# Ranking nanobody variants against a YlxR domain-containing protein

The target was a YlxR domain-containing protein from Bacillota.

Target sequence: MKKIPMRMCVVTRERYPKMELLRIVKTSDGIVVDKTGKVNGHGCYIKRDIEVLNKARKNKILNRIFECDIDESIYEEIEKNID

Starting nanobody, numbered sequentially along the chain: QVQLVETGGGLVQPGGSLRLSCTASGFTSRFLSMNWVRQAPGKGLEWLSGIDTIFGSTYYADSVKGRFTISRDNAKNTLYLQMNSLQPDDTAVYFCAKSSDLGGGGLDLDDENTYWGQGTQVTVSS

Here is the predicted structure of the unmutated complex.
Amino acid sequence: MKKIPMRMCVVTRERYPKMELLRIVKTSDGIVVDKTGKVNGHGCYIKRDIEVLNKARKNKILNRIFECDIDESIYEEIEKNID
Amino acid sequence: QVQLVETGGGLVQPGGSLRLSCTASGFTSRFLSMNWVRQAPGKGLEWLSGIDTIFGSTYYADSVKGRFTISRDNAKNTLYLQMNSLQPDDTAVYFCAKSSDLGGGGLDLDDENTYWGQGTQVTVSS
């Protein structure tokens, strides 16, 4: 039996259909926005919402999850995929 | 490869309690989220509870909130589910699911980032 895949947004802490979220992954080569769902690594999900992205940036949520500094280019890529 | 093993299931009378354990063995990856899921006879999978390893937050489905408690012991690499006030409709196979993604380990069996145990039977009967 199959259900719609749900994931939790790490900013809102609520569950959403997977398609409403972006997956961000720390790989051996760095942090990427995963548009395929198949990138290997440790990941998290963030809602496609500019206010959610701004909270993640302000509160350094991704820094804490990935235990490293987050290049501004990652936030810029996430923003491009919100719309 | 990574193997998850659930223990602690069994037969219990209504109103009783059980504590389930889930231990990872073999080569272990860092898991960011850990969950309990069950499947009652003839029904689909039901997500029950989750814990994230970054913030330590715990989450519960409404059907078990107040009766079940999720916890973990990092030193023993073990996830627990304390189940109190068990009723016949809690009868199911209980699975642990652990994910390399924070917020992962839901009901998606095809998710390549989630590892599942083989399950442990819990039967609540007079």

All structures and binding outcomes here were predicted by computer, and none was measured in an assay.

## 1. Arg30Gln

The binder's Arg30, in CDR1, formed a salt bridge with target Glu67, lay against target His42 and hydrogen-bonded to that histidine through its backbone. With glutamine there, the score was about level with the starting design, which remained the current lead. Gln30 kept the His42 contacts but lost the salt bridge. Elsewhere, binder Ser100 gained a backbone hydrogen bond to His42, and binder Ile54 lost its packing against target Arg64. The salt bridge appeared dispensable.

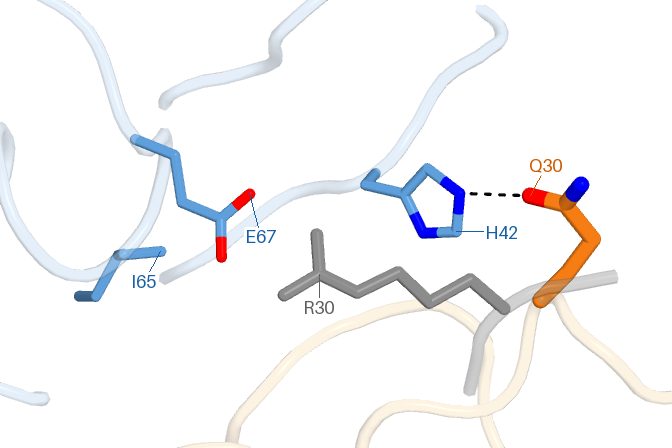
Arg30Gln near target His42, Ile65 and Glu67, with the old side chain gray, the new one orange and target residues blue. The close-ups each come from a single predicted structure, whose polar contacts are dashed; the description keeps to bonds found in a majority of the models.

## 2. Tyr59Thr

In CDR2, binder Tyr59 rested against target Met8 and hydrogen-bonded to target Arg13. The threonine variant was neither superior nor inferior by the score, so tyrosine stayed. The shorter Thr59 had no steady contact with the target, suggesting that the ring and its hydroxyl had contributed little.

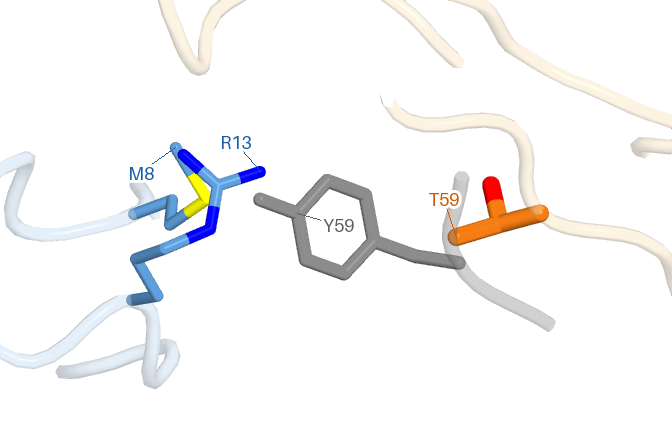
Tyr59Thr beside target Met8 and Arg13.

## 3. Gly103Ala

The binder's Gly103, in CDR3, shared a backbone-to-backbone hydrogen bond with target Met8. Adding a methyl group left the score essentially unchanged, and the mutation was not kept. Ala103 made the same bond, while binder Phe55 lost contact with target Ile65. The loop apparently had room for a side chain here, though a methyl added no contact.

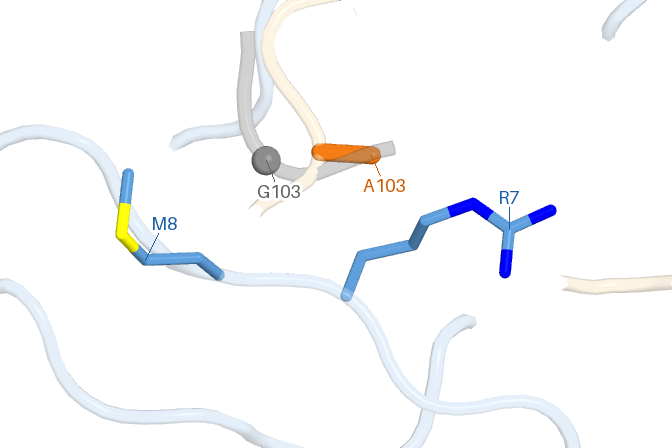
Gly103Ala next to target Arg7 and Met8.

## 4. Leu32Tyr

Binder Leu32, in CDR1, leaned on target His42. Its tyrosine variant roughly tied with the current lead and was set aside. Tyr32 made no lasting contact, but neighboring Phe31 now packed against target His42, Ile65 and Phe66, while binder Ile54 and Phe55 lost touch with target Arg64. These gains and losses may have canceled out.

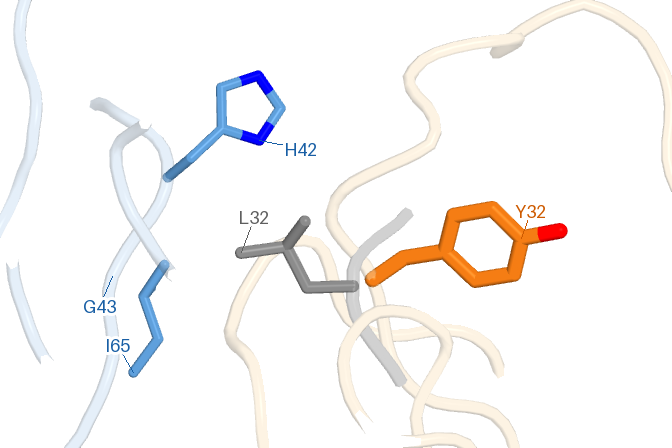
Leu32Tyr with target His42, Gly43 and Ile65.

## 5. Ile54Asp

The binder's Ile54, in CDR2, sat against Arg64 and Ile65 on a target helix. Aspartate was inferior by the score and was rejected. The variant could not be placed reliably on the target, so its contacts were unknown. A plausible reason is that a carboxylate is costly to strip of water beside a nonpolar side chain such as Ile65, even with an arginine nearby.

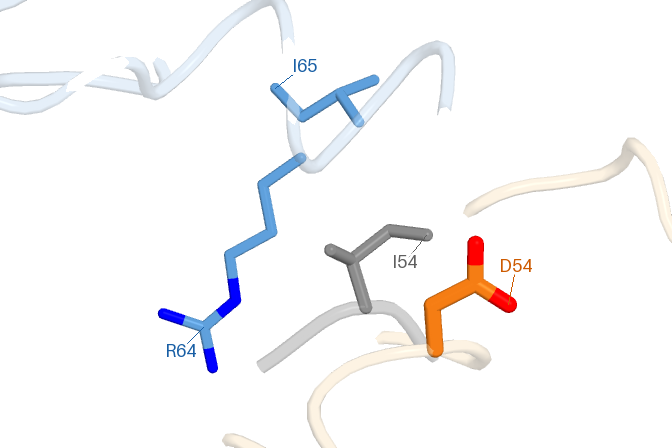
Ile54Asp overlaid on the current lead's pose, with target Arg64 and Ile65.

## 6. Asn113Asp

Asn113, in the binder's CDR3, hydrogen-bonded to target Arg23. Swapping its amide for a carboxylate made no real difference to the score, and asparagine was retained. Asp113 formed a salt bridge with Arg23, but binder Leu32 and Ile54 lost their packing against target His42 and Arg64, respectively. Those losses, or the cost of desolvating the charge, may have offset any benefit.

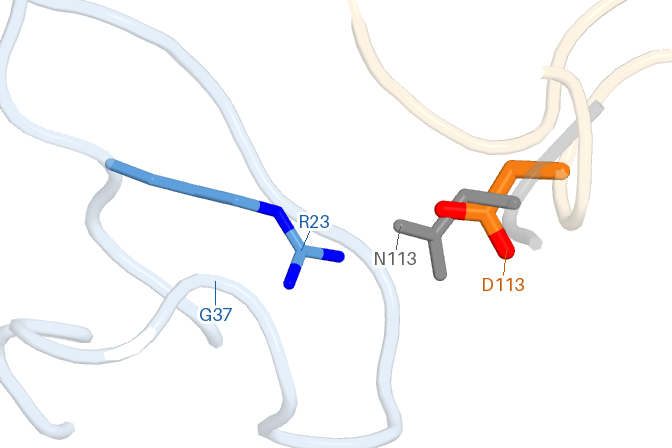
Asn113Asp near target Arg23 and Gly37.

## 7. Asp111Asn

Binder Asp111, also in CDR3, lay against target Arg7 and formed a salt bridge with it. The neutral amide scored on a par with the current lead and was not adopted. Asn111 no longer held on to the target, so the charge seemed necessary for the local contact but of little value overall.

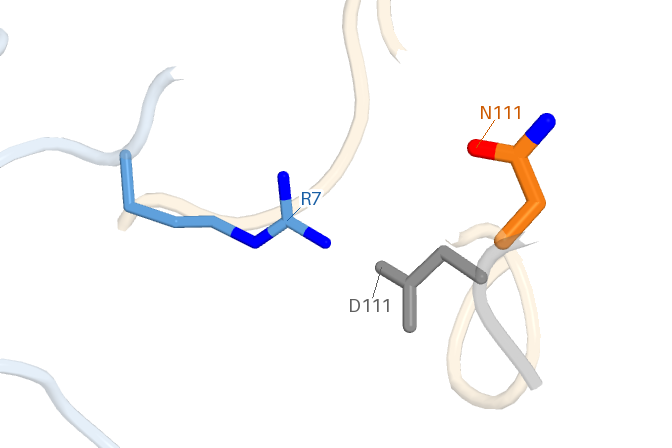
Asp111Asn beside target Arg7.

## 8. Arg30Lys

This mutation preserved the charge of binder Arg30, which touched target His42 and paired with target Glu67. By the score, lysine was about equivalent, and arginine stayed. Lys30 still rested on His42 but lost both its backbone hydrogen bond and the salt bridge. As with glutamine, binder Ser100 gained a backbone bond to His42 and binder Ile54 lost contact with target Arg64. Again, pairing with Glu67 looked optional.

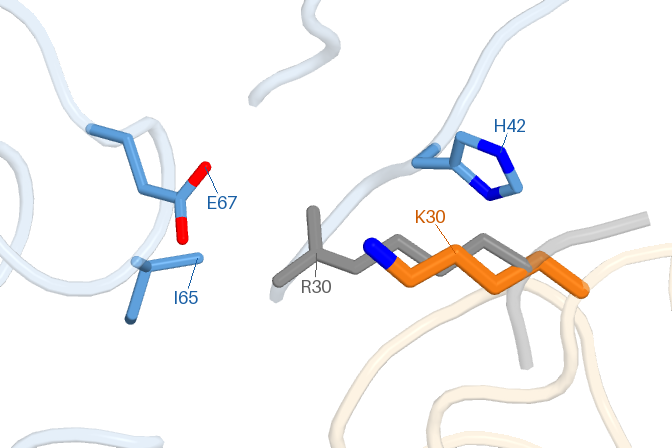
Arg30Lys with target His42, Ile65 and Glu67.

## 9. Asp101Glu

In CDR3, binder Asp101 formed a salt bridge with target Arg23. It also nestled against target Gly43 and Tyr45, hydrogen-bonding to the glycine's backbone and to the tyrosine. Glutamate proved inferior by the score and was dropped. No dependable binding geometry emerged. Since the charge was unchanged, the extra methylene probably carried the carboxylate out of line with its partners on the target's strands.

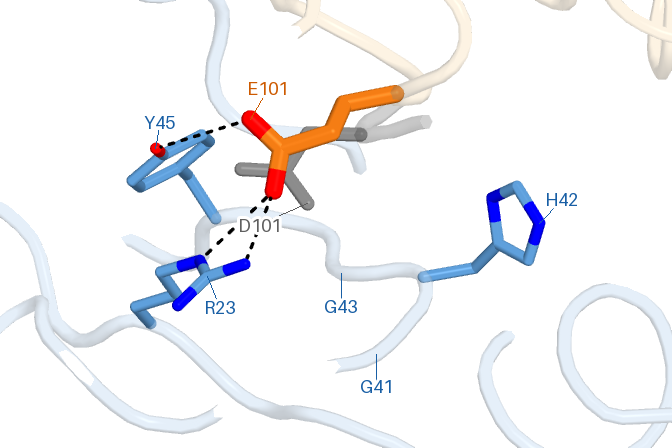
Asp101Glu among target Arg23, Gly41, His42, Gly43 and Tyr45.

## 10. Asp101Leu

Leucine replaced binder Asp101, the partner of target Arg23, Gly43 and Tyr45, with a similarly branched but nonpolar side chain. The score ranked it inferior to the current lead, which stood. Its placement was too uncertain for contacts to be read. Leucine's side chain can form neither a salt bridge nor hydrogen bonds, so shape alone was presumably not enough.

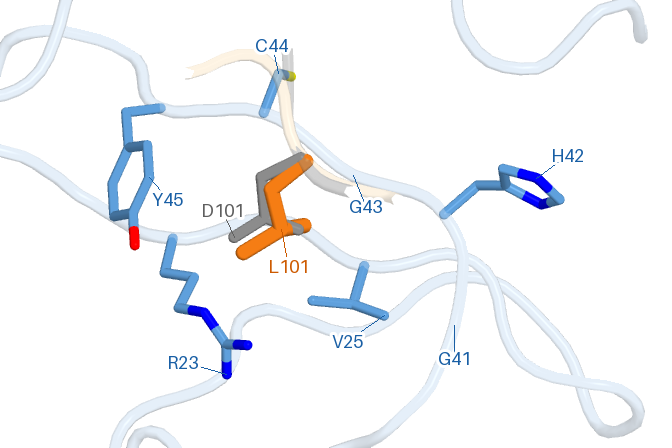
Asp101Leu amid target residues including Arg23, Val25, Gly43 and Tyr45.

## 11. Asp101Trp

Here a bulky indole took the place of the binder carboxylate that linked target Arg23, Gly43 and Tyr45. This variant was also inferior by the score and was discarded. It gave no trustworthy model of the complex. Together, the substitutions at this position suggested a need for both negative charge and short reach.

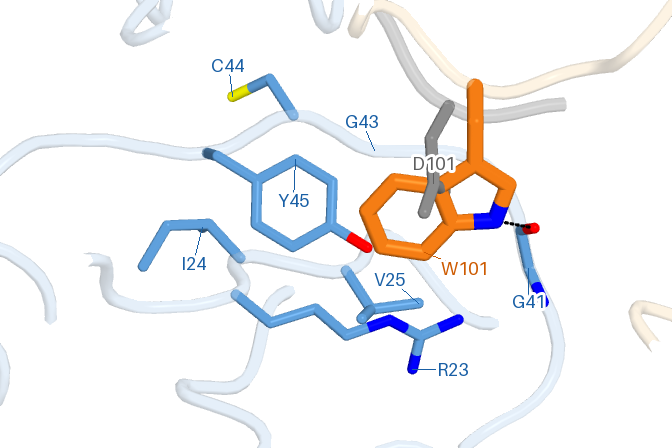
Asp101Trp amid target residues including Arg23, Ile24, Gly43 and Tyr45.

## 12. Asp108Trp

Further along CDR3, binder Asp108 touched target Pro5 and made a salt bridge with target Arg7. Tryptophan came out about even by the score and was not carried forward. Trp108 only grazed target Ile4, Pro5, Met6 and Arg7. Tolerance of so drastic a change suggested an adaptable position at the edge of the interface.

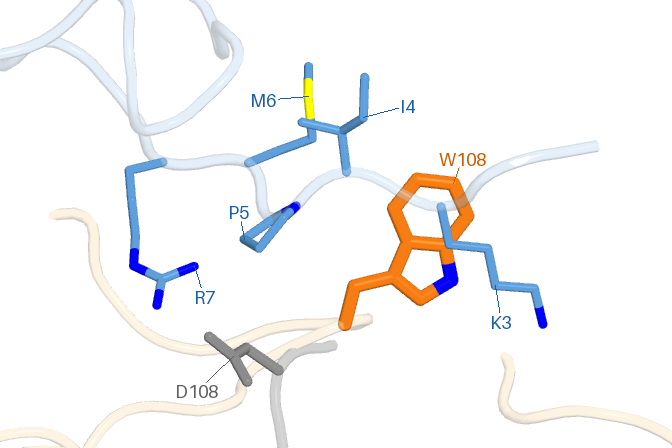
Asp108Trp alongside target Lys3, Ile4, Pro5, Met6 and Arg7.

## 13. Arg30Tyr

An aromatic ring replaced the side chain of binder Arg30, which contacted target His42 and Glu67. The variant was comparable by the score, leaving the current lead in place. Tyr30 kept the packing and backbone hydrogen bond with His42, without the salt bridge. Every residue tried here could lie against that histidine, which may explain the position's tolerance.

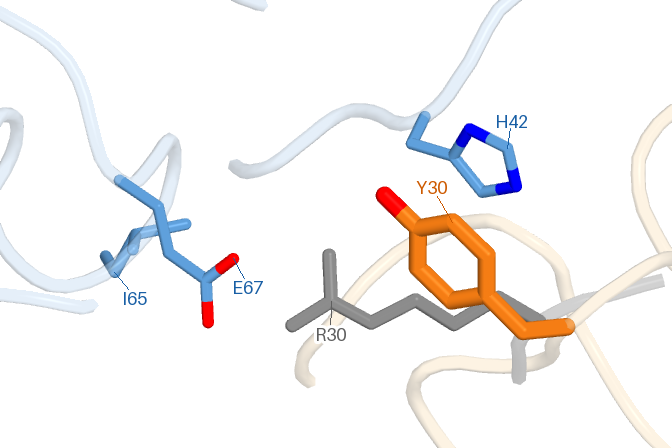
Arg30Tyr near target His42, Ile65 and Glu67.

## 14. Tyr59Val

Valine removed the ring and hydroxyl with which binder Tyr59 reached target Met8 and Arg13. The score hardly moved, and the current lead was unchanged. Val59 made no persistent contact, while binder Asp108 picked up a salt bridge with target Lys18. Like threonine, valine implied that position 59 carried little of the interface.

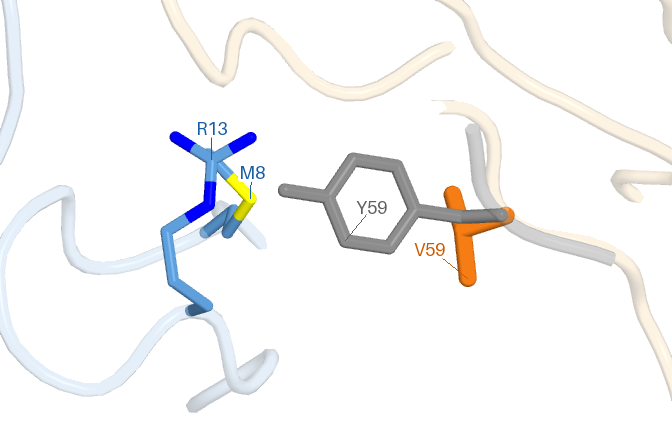
Tyr59Val beside target Met8 and Arg13.

## 15. Gly103Asn

Binder Gly103, whose contact was a main-chain hydrogen bond with target Met8, received an amide side chain. This variant was far superior by the score and became the current lead. Asn103 packed against target Arg7 and hydrogen-bonded to the Met8 backbone, and binder Asp108 gained a hydrogen bond to the backbone of target Met6.

Because alanine had made no difference, simply replacing a flexible glycine was unlikely to explain the gain. More probably, asparagine had the reach and polarity to fit along this target strand, where backbone groups were available for hydrogen bonding.

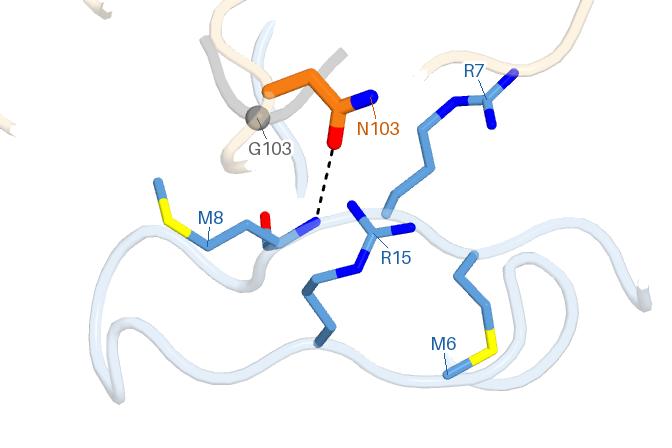
Gly103Asn with target Met6, Arg7, Met8 and Arg15.

## 16. Ser100Asp

In the current lead, now carrying Asn103, CDR3 residue Ser100 hydrogen-bonded to the backbone of target Gly41 and shared a main-chain bond with target Gly43. By the score, aspartate was inferior, so serine stayed. Asp100 kept the Gly43 bond and touched target His42 but lost the Gly41 bond, while binder Asn103 gained a backbone bond to target Arg15. A serine hydroxyl can donate a hydrogen bond to a backbone carbonyl and a carboxylate cannot, which likely accounted for the decline.

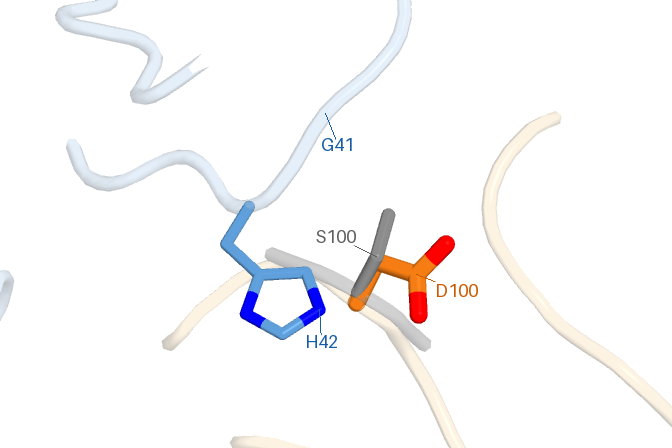
Ser100Asp next to target Gly41 and His42.

## 17. Ile54Val

Binder Ile54 lay against target Arg64 and Ile65 and, in the current lead, also hydrogen-bonded through its backbone to Arg64. Valine, one carbon smaller, was superior by the score and joined Asn103 in the current lead. Val54 made the same contacts, and binder Arg30 gained packing against target Glu67. These contacts did not clearly explain the improvement, though a smaller side chain that stayed nonpolar, unlike aspartate, may have sat more comfortably on the helix.

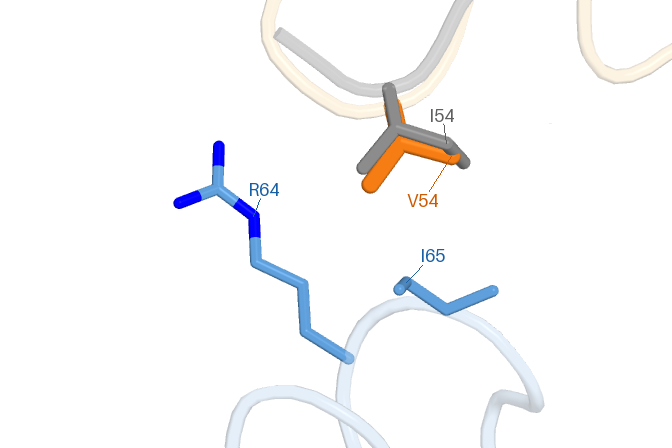
Ile54Val beside target Arg64 and Ile65.

## 18. Phe55Gly

The binder's Phe55, in CDR2, packed against target Arg13, Arg64 and Ile65. Removing its side chain gave a variant that was far inferior by the score, and phenylalanine was kept. The prediction did not settle on a credible complex. The ring probably supplied important cover for Ile65 and the arginine side chains, and glycine may also have loosened the loop.

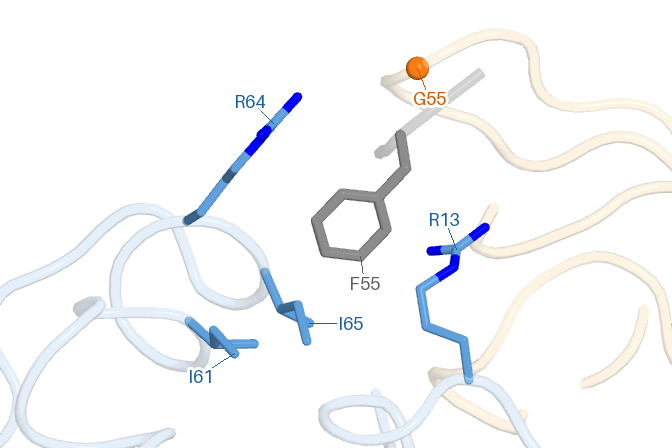
Phe55Gly overlaid on the current lead's pose, with target Arg13, Ile61, Arg64 and Ile65.

## 19. Gly104Ala

Gly104, in the binder's CDR3, only brushed target Met8. With alanine there, the design was superior by the score and became the current lead. The Ala104 backbone hydrogen-bonded to target Arg15, replacing a bond from binder Gly105. Binder Asp101 regained its hydrogen bond to target Tyr45, and binder Asp110 came to rest on target Pro5. Since the methyl made no evident contact itself, it may have helped by restricting the loop to a more suitable shape.

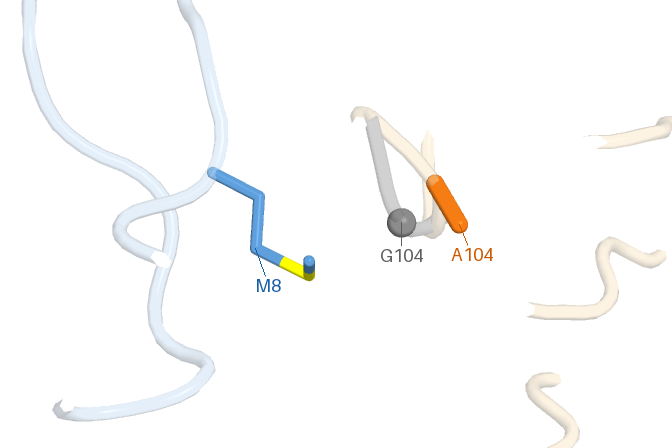
Gly104Ala near target Met8.

## The final design and what this target wants

The best design overall was Ile54Val + Gly103Asn + Gly104Ala. It was far superior to the start by the score, and its interface was predicted with confidence.

Final sequence: QVQLVETGGGLVQPGGSLRLSCTASGFTSRFLSMNWVRQAPGKGLEWLSGIDTVFGSTYYADSVKGRFTISRDNAKNTLYLQMNSLQPDDTAVYFCAKSSDLNAGGLDLDDENTYWGQGTQVTVSS

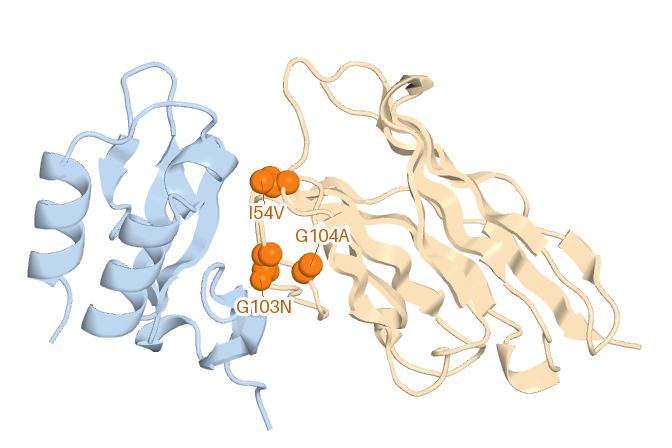
The final complex, with the target pale blue, the binder pale orange and the side chains of Ile54Val + Gly103Asn + Gly104Ala as orange spheres.

The predictions favor a CDR3 that fits closely along the target's strands. On the binder, that means a small hydrogen-bond donor, serine, at 100 for target Gly41, and aspartate at 101 for target Arg23, Gly43 and Tyr45. Asparagine is preferred at 103, against target Arg7 and Met8, and alanine at 104, by target Arg15. Binder Leu102 contacted target Val10, Gly43 and Ile65, and binder Asp52 paired with target Arg13, but neither was varied.

Against the target helix bearing Ile61, Arg64 and Ile65, the predictions favor nonpolar CDR2 side chains, with a compact valine at 54 and the phenylalanine ring at 55. Binder positions 30, 32, 59, 108, 111 and 113 tolerated the substitutions tried, and making or breaking salt bridges there did little for predicted binding.

The changes to avoid are aspartate at binder position 54 or 100, a longer or nonpolar residue at 101, and removal of the side chain at 55. Although this target surface is rich in arginine, the predictions favor a precisely placed carboxylate over simply adding negative charge.